Side-chain preferences of a minibinder modelled against dCTP deaminase

The starting design is a 75-residue minibinder that lays its third strand alongside a strand of the target, dCTP deaminase, joining it through backbone hydrogen bonds.

The target sequence is MILSDKDIKKAIKEKEIIISPIEKDAIGSASVDLCLDGELLFYSNEDKAIDVRNPDTYSNLKKITFKDDEKIVLFPGMFVLGVTKESVELPANIAARIDGRSSLGRLGLGIHSTSGHIDPGFKGKIVLEISNINFKPIIIYKGLKICQLVFEKLESPTTIPYNEKKNARYKDVKTVEGSKL

The starting binder sequence is MEIDLKNGILKIGKVIFLFTAENVDELYGSEEPKDEDDFEIEFDEDDDTYTFSVGGYKVTYDEEKNEITQEKEEE

Binder residues Lys14, Ile16 and Leu18 pair with the backbone of target Lys71, Val73 and Phe75. Leu18 reaches into a hydrophobic patch formed by target Phe42, Ile64, Ile72, Leu74 and Met78, while binder Phe19, Asn23, Val54 and Val59 gather around target Phe75. All structures and binding effects here are computed from a model's assessment of the interface, not measured. Mutations are in the binder, and each mutant is built from and compared with the best design so far, the incumbent.

With p.Leu18Val and p.Phe19Tyr, predicted binding goes down. The shorter valine keeps the strand pairing but loses target Ile64 and Ile72, which suggests an underfilled patch. Tyrosine, in the following loop, meets target Phe75 as phenylalanine does.

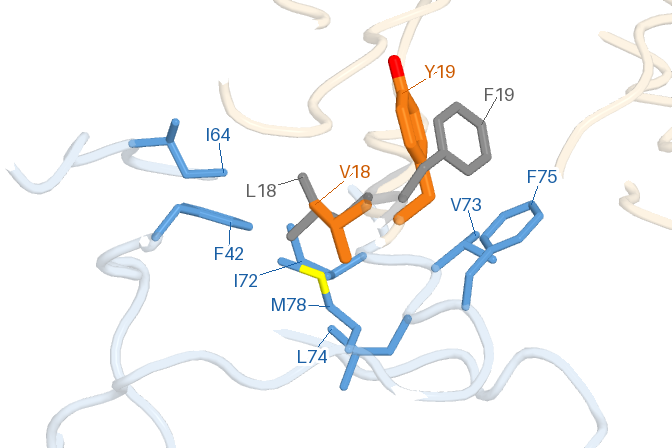
Mutations p.Leu18Val and p.Phe19Tyr near target Phe42, Ile64, Ile72 and Phe75, with old side chains gray, new ones orange and target residues blue. Here and below, any dashes link polar atoms that lie close in one sampled model; the description keeps to bonds found in a majority of the models.

For p.Lys11Pro, p.Phe17Met and p.Phe19Gln, the call is weaker predicted binding. Proline removes the second strand's salt bridge to target Glu70 and generally suits strands poorly. Met17 and Gln19 both touch target Phe75, but two aromatic rings are gone, so several causes are plausible.

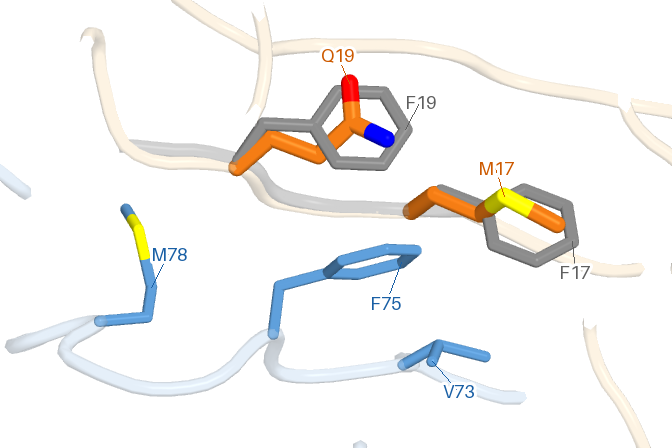
Mutations p.Phe19Gln and p.Phe17Met beside target Val73, Phe75 and Met78.

The model estimates that p.Lys14Tyr with p.Phe17Val greatly diminishes binding. Tyrosine stays against target Asp69 and Glu70 but cannot keep the salt bridge to Asp69. Val17 touches target Val73 and now Phe75, though with less surface to bury than a ring.

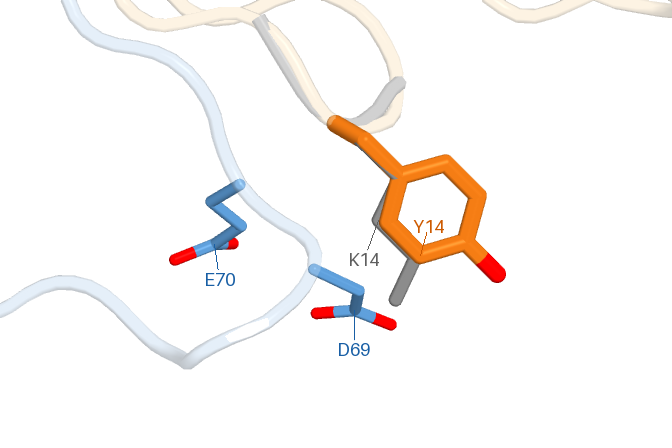
Mutation p.Lys14Tyr beside target Asp69 and Glu70.

Under p.Asn7Pro, p.Ile16Glu and p.Gln70Asn, predicted binding falls sharply. The mutant cannot be placed reliably, so its contacts are unknown. The original residues touch target Lys62, Ile72 and Pro137, respectively; a charge beside hydrophobic Ile72 is one possible cause.

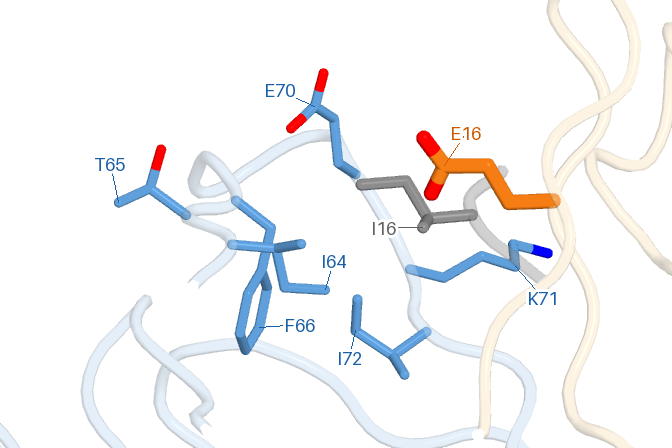
Mutation p.Ile16Glu, laid onto the incumbent's pose, near target Ile64, Glu70 and Ile72.

The prediction for p.Lys14Asn, p.Val15Tyr and p.Ile16Arg is that binding is down. Asn14 trades the salt bridge to target Asp69 for a backbone-directed hydrogen bond, and Tyr15 extends to target Val73. Arg16 gains a salt bridge to target Glu70 and a hydrogen bond to Thr65, yet these may not repay the loss of a compact hydrophobic side chain against Ile72.

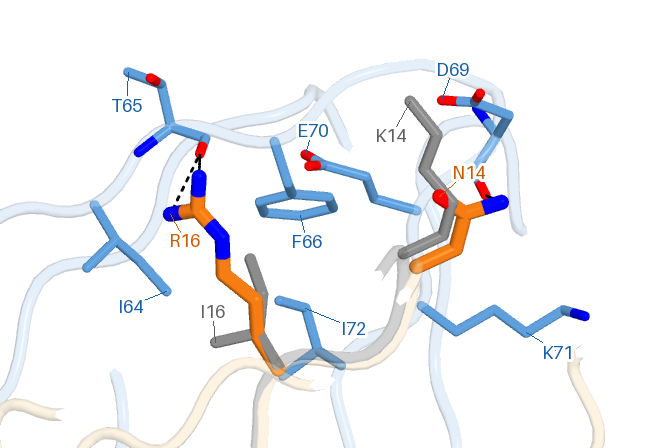
Mutations p.Ile16Arg and p.Lys14Asn near target Thr65, Asp69, Glu70 and Ile72.

By the model's estimate, p.Leu5Lys with p.Phe17Ile reduces binding. Loop position 5 goes from grazing target Asn45 to hydrogen bonding with it through the backbone, and Ile17 adds target Phe75 to Val73. These gains do not explain the decline, although again the ring at 17 is missing.

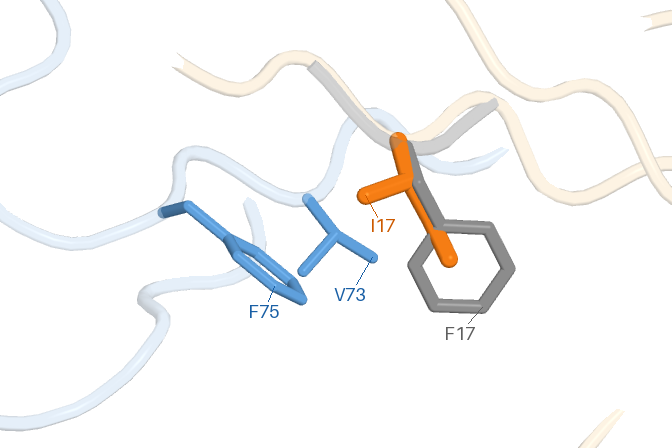
Mutation p.Phe17Ile beside target Val73 and Phe75.

With p.Asn7Ser, p.Phe19Met and p.Tyr57Glu, expected binding drops. Ser7 retains target Lys62, and Met19 retains Phe75 while adding a backbone hydrogen bond to Asn45. Glu57, in the sixth strand, loses tyrosine's hydrogen bond to the backbone of target Phe135, and binder Val54 leaves Phe75, suggesting a looser flank.

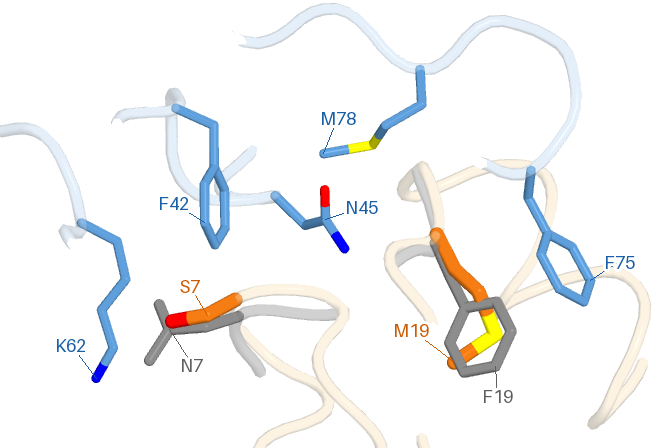
Mutations p.Asn7Ser and p.Phe19Met near target Asn45, Lys62 and Phe75.

For p.Lys6Ile, p.Asn7His and p.Leu18Met, the computed call is flat. Ile6 still bonds to target Asn45 through its backbone, and His7 adds target Phe42 and Ser44. Flexible Met18 keeps leucine's partners and reaches target Leu40 and Val80, apparently filling the patch comparably. The starting design remains the incumbent.

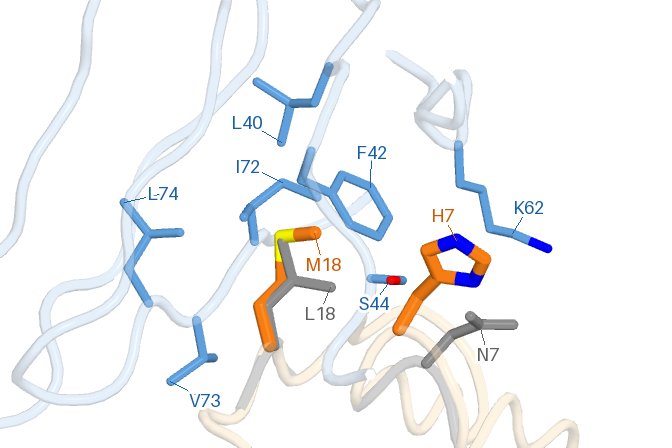
Mutations p.Leu18Met and p.Asn7His near target Leu40, Phe42, Ser44 and Lys62.

The model judges that p.Leu18Ile with p.Val54Phe weakens binding. Isoleucine, branched nearer the backbone, loses target Leu74. In the fifth strand, Phe54 only brushes target Phe75, where valine sits against it, so greater bulk brings no closer fit.

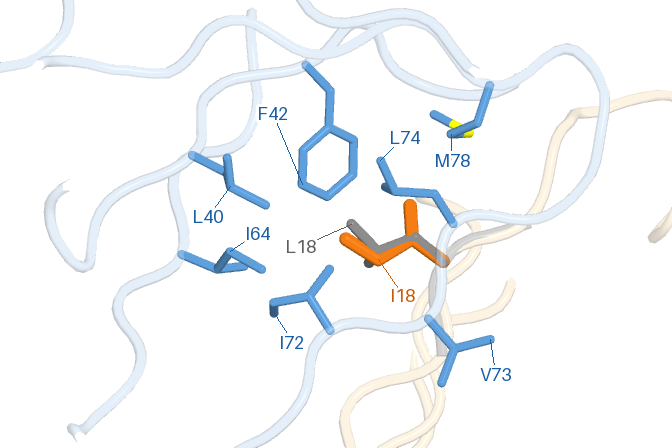
Mutation p.Leu18Ile among target Phe42, Ile64, Ile72, Leu74 and Met78.

When p.Asn7Gln accompanies p.Leu18Ile, predicted binding goes down. Gln7 gains hydrogen bonds to target Tyr43 and Asn45, but Ile18 this time loses target Ile64. The two isoleucine mutants suggest that the patch is sensitive to shape as well as hydrophobicity.

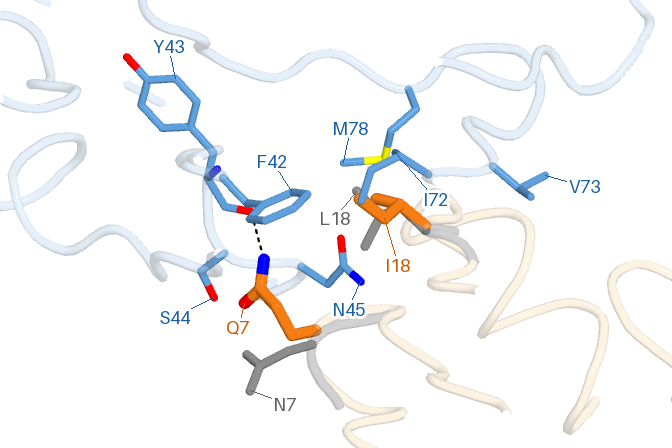
Mutations p.Leu18Ile and p.Asn7Gln near target Phe42, Tyr43, Asn45 and Ile72.

The call for p.Ile16Glu and p.Phe19Lys is a steep fall in predicted binding. The strand pairing persists, and the new residues still meet target Ile72 and Phe75, respectively. The likely cost is placing charges against nonpolar surfaces, with Glu16 also near acidic target Glu70.

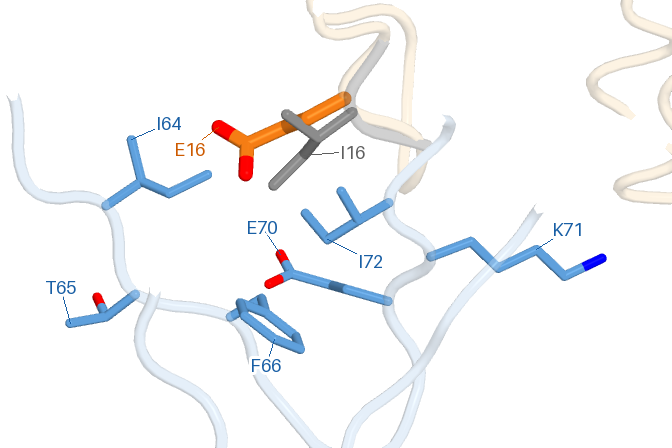
Mutation p.Ile16Glu near target Ile64, Glu70 and Ile72.

The model estimates that p.Asn7Gly, p.Leu18Asn and p.Phe19Tyr together cut binding severely. Gly7 gives up target Lys62, while Tyr19 stays on Phe75. Asn18 loses target Ile64 and Ile72, as valine does, and also brings a polar amide into the patch, which could explain the deeper fall.

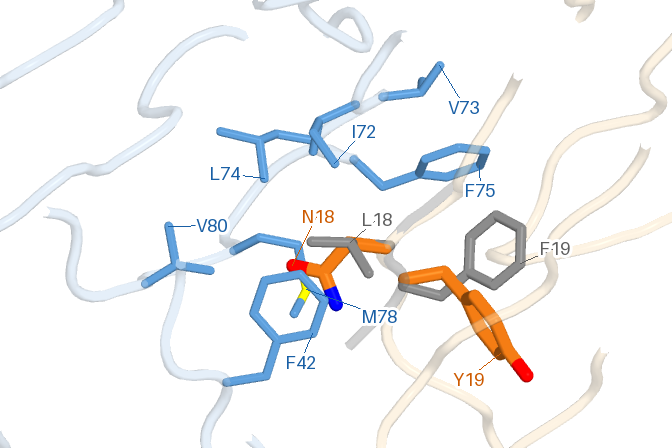
Mutations p.Leu18Asn and p.Phe19Tyr near target Phe42, Ile72, Phe75 and Met78.

With p.Glu36Asp and p.Val59Tyr, predicted binding goes up. Neither residue at loop position 36 makes lasting contact with the target. In the sixth strand, Tyr59 keeps target Phe75 and extends to Pro137, while binder Gln70 eases off that proline. A ring spanning both surfaces is the likelier cause, though it is not tested alone. This mutant becomes the incumbent, carrying both mutations forward.

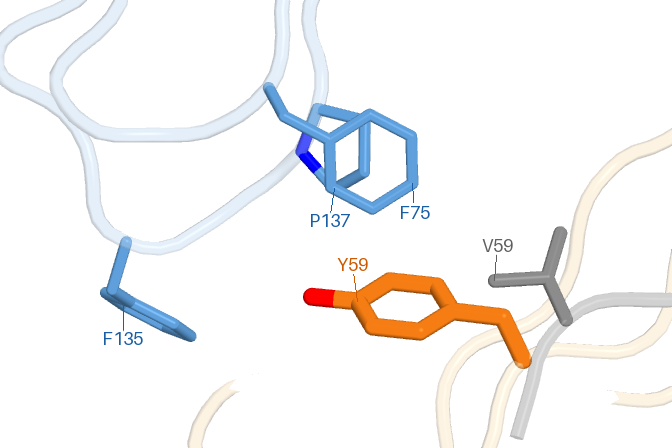
Mutation p.Val59Tyr near target Phe75, Phe135 and Pro137.

For p.Thr20Ala, p.Ala21Val and p.Phe52Tyr, the prediction is much weaker binding. Ala20 keeps target Gly77 but loses Met78, perhaps uncovering the patch's rim. Val21 and Tyr52 retain target Asn45 and Phe75, respectively, so the contacts only partly account for so large a drop.

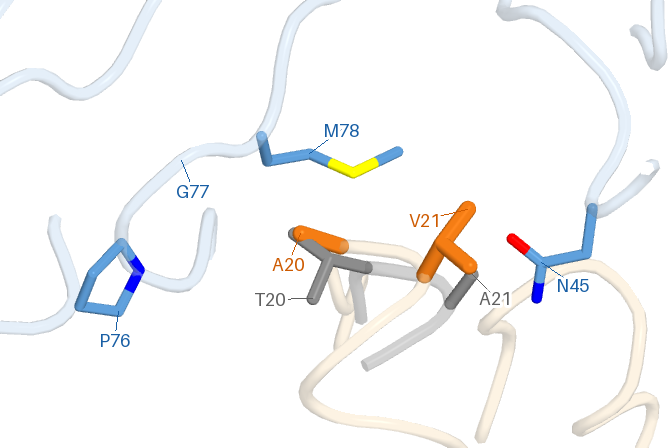
Mutations p.Thr20Ala and p.Ala21Val near target Asn45, Gly77 and Met78.

The model finds that p.Val15Ala with p.Ala21Lys leaves binding essentially unchanged. Ala15 still touches target Lys71. Lys21, in the first helix, reaches beyond target Asn45 to Asp47, but without a salt bridge. Neither mutation is retained from this mutant.

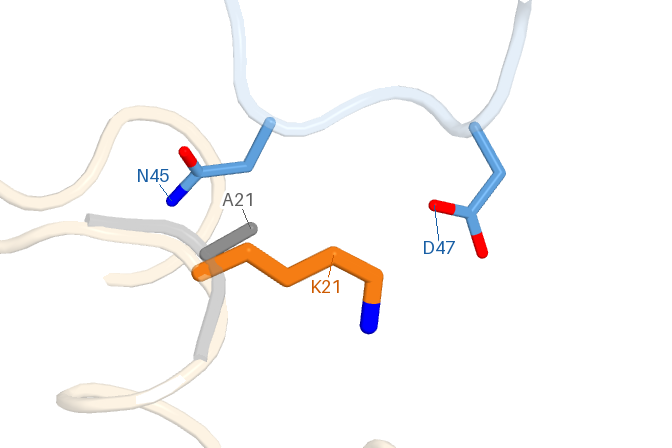
Mutation p.Ala21Lys beside target Asn45 and Asp47.

Under p.Lys6His, p.Lys14His and p.Leu18Met, predicted binding stays put, as does the incumbent. His6 keeps the backbone bond to target Asn45, and Met18 again covers the patch, adding target Val80. His14 replaces the salt bridge to target Asp69 with a hydrogen bond, suggesting that this charge pair is dispensable.

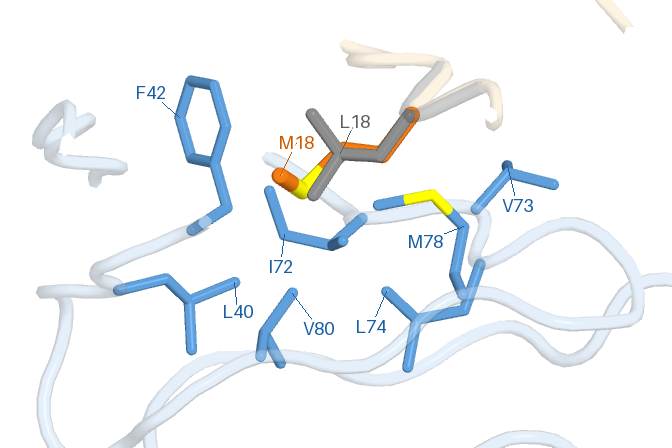
Mutation p.Leu18Met among target Phe42, Ile72, Leu74, Met78 and Val80.

The call for p.Phe19Lys, p.Tyr59Phe and p.Gln70Leu is that computed binding is far down. Phe59 keeps target Phe75 but exchanges Pro137 for Val73, while Leu70 takes up Pro137. Lysine again lies against Phe75, a plausible liability, although the lost hydroxyl at 59 may also matter.

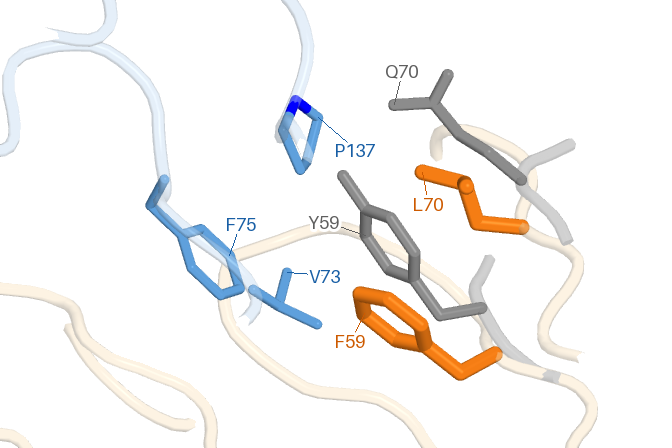
Mutations p.Tyr59Phe and p.Gln70Leu near target Val73, Phe75 and Pro137, with the old binder laid onto the new pose.

The model estimates that p.Ala21Lys, p.Ile68Leu and p.Gln70Met together boost binding. Lys21 now forms a salt bridge with target Asp47. In the seventh strand, Leu68 moves from target Val73 to Pro137, and Met70 settles against Phe135, Lys136 and Pro137, which glutamine only skims. Fuller nonpolar cover of this loop may drive the gain, but no mutation is isolated. All three are kept.

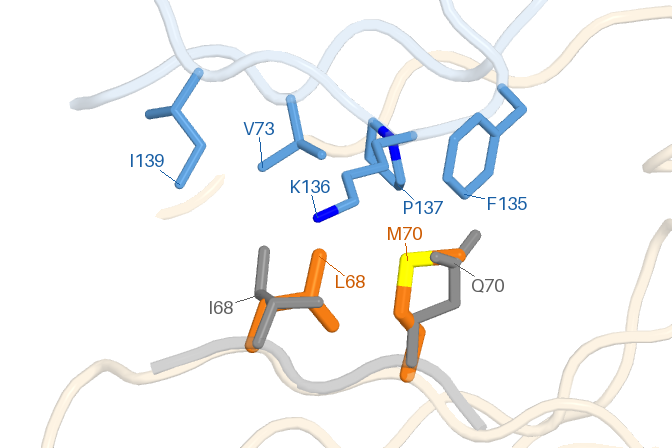
Mutations p.Gln70Met and p.Ile68Leu near target Val73, Phe135, Lys136 and Pro137.

This last incumbent is the best design overall, with a confidently modelled interface and better predicted binding than the start. It carries p.Ala21Lys, p.Glu36Asp, p.Val59Tyr, p.Ile68Leu and p.Gln70Met.

Its sequence is MEIDLKNGILKIGKVIFLFTKENVDELYGSEEPKDDDDFEIEFDEDDDTYTFSVGGYKYTYDEEKNELTMEKEEE

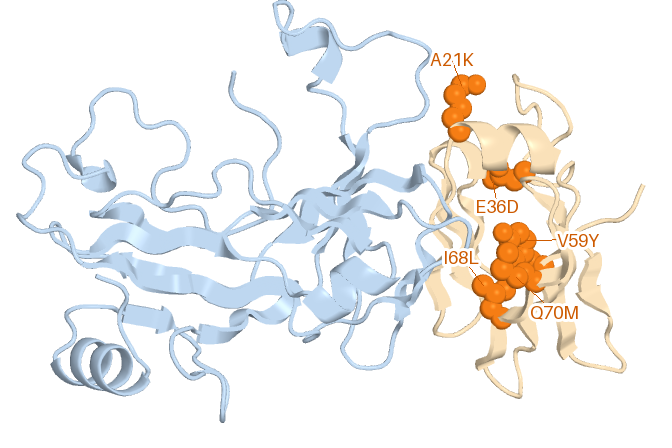
The whole final complex, with the target pale blue, the binder pale orange and side chains that differ from the start as orange spheres.

The predictions favor a binder that pairs with the target strand from Lys71 to Phe75 and presents hydrophobic side chains along it: isoleucine at 16 against target Ile72, leucine or methionine at 18 in the patch around Phe42, and phenylalanine at 17 and 19 over Val73 and Phe75. They also favor covering the target loop from Phe135 to Pro137 with binder Tyr57, Tyr59, Leu68 and Met70, keeping Thr20 against target Met78, and placing polar partners at the edges, such as Lys21 for target Asp47 and lysine or histidine at 14 for Asp69. Because mutations always come in groups, each preference is an inference. The features to avoid are charges at 16 or 19, short, polar or beta-branched residues at 18, and loss of the ring at 17, even when new contacts appear elsewhere.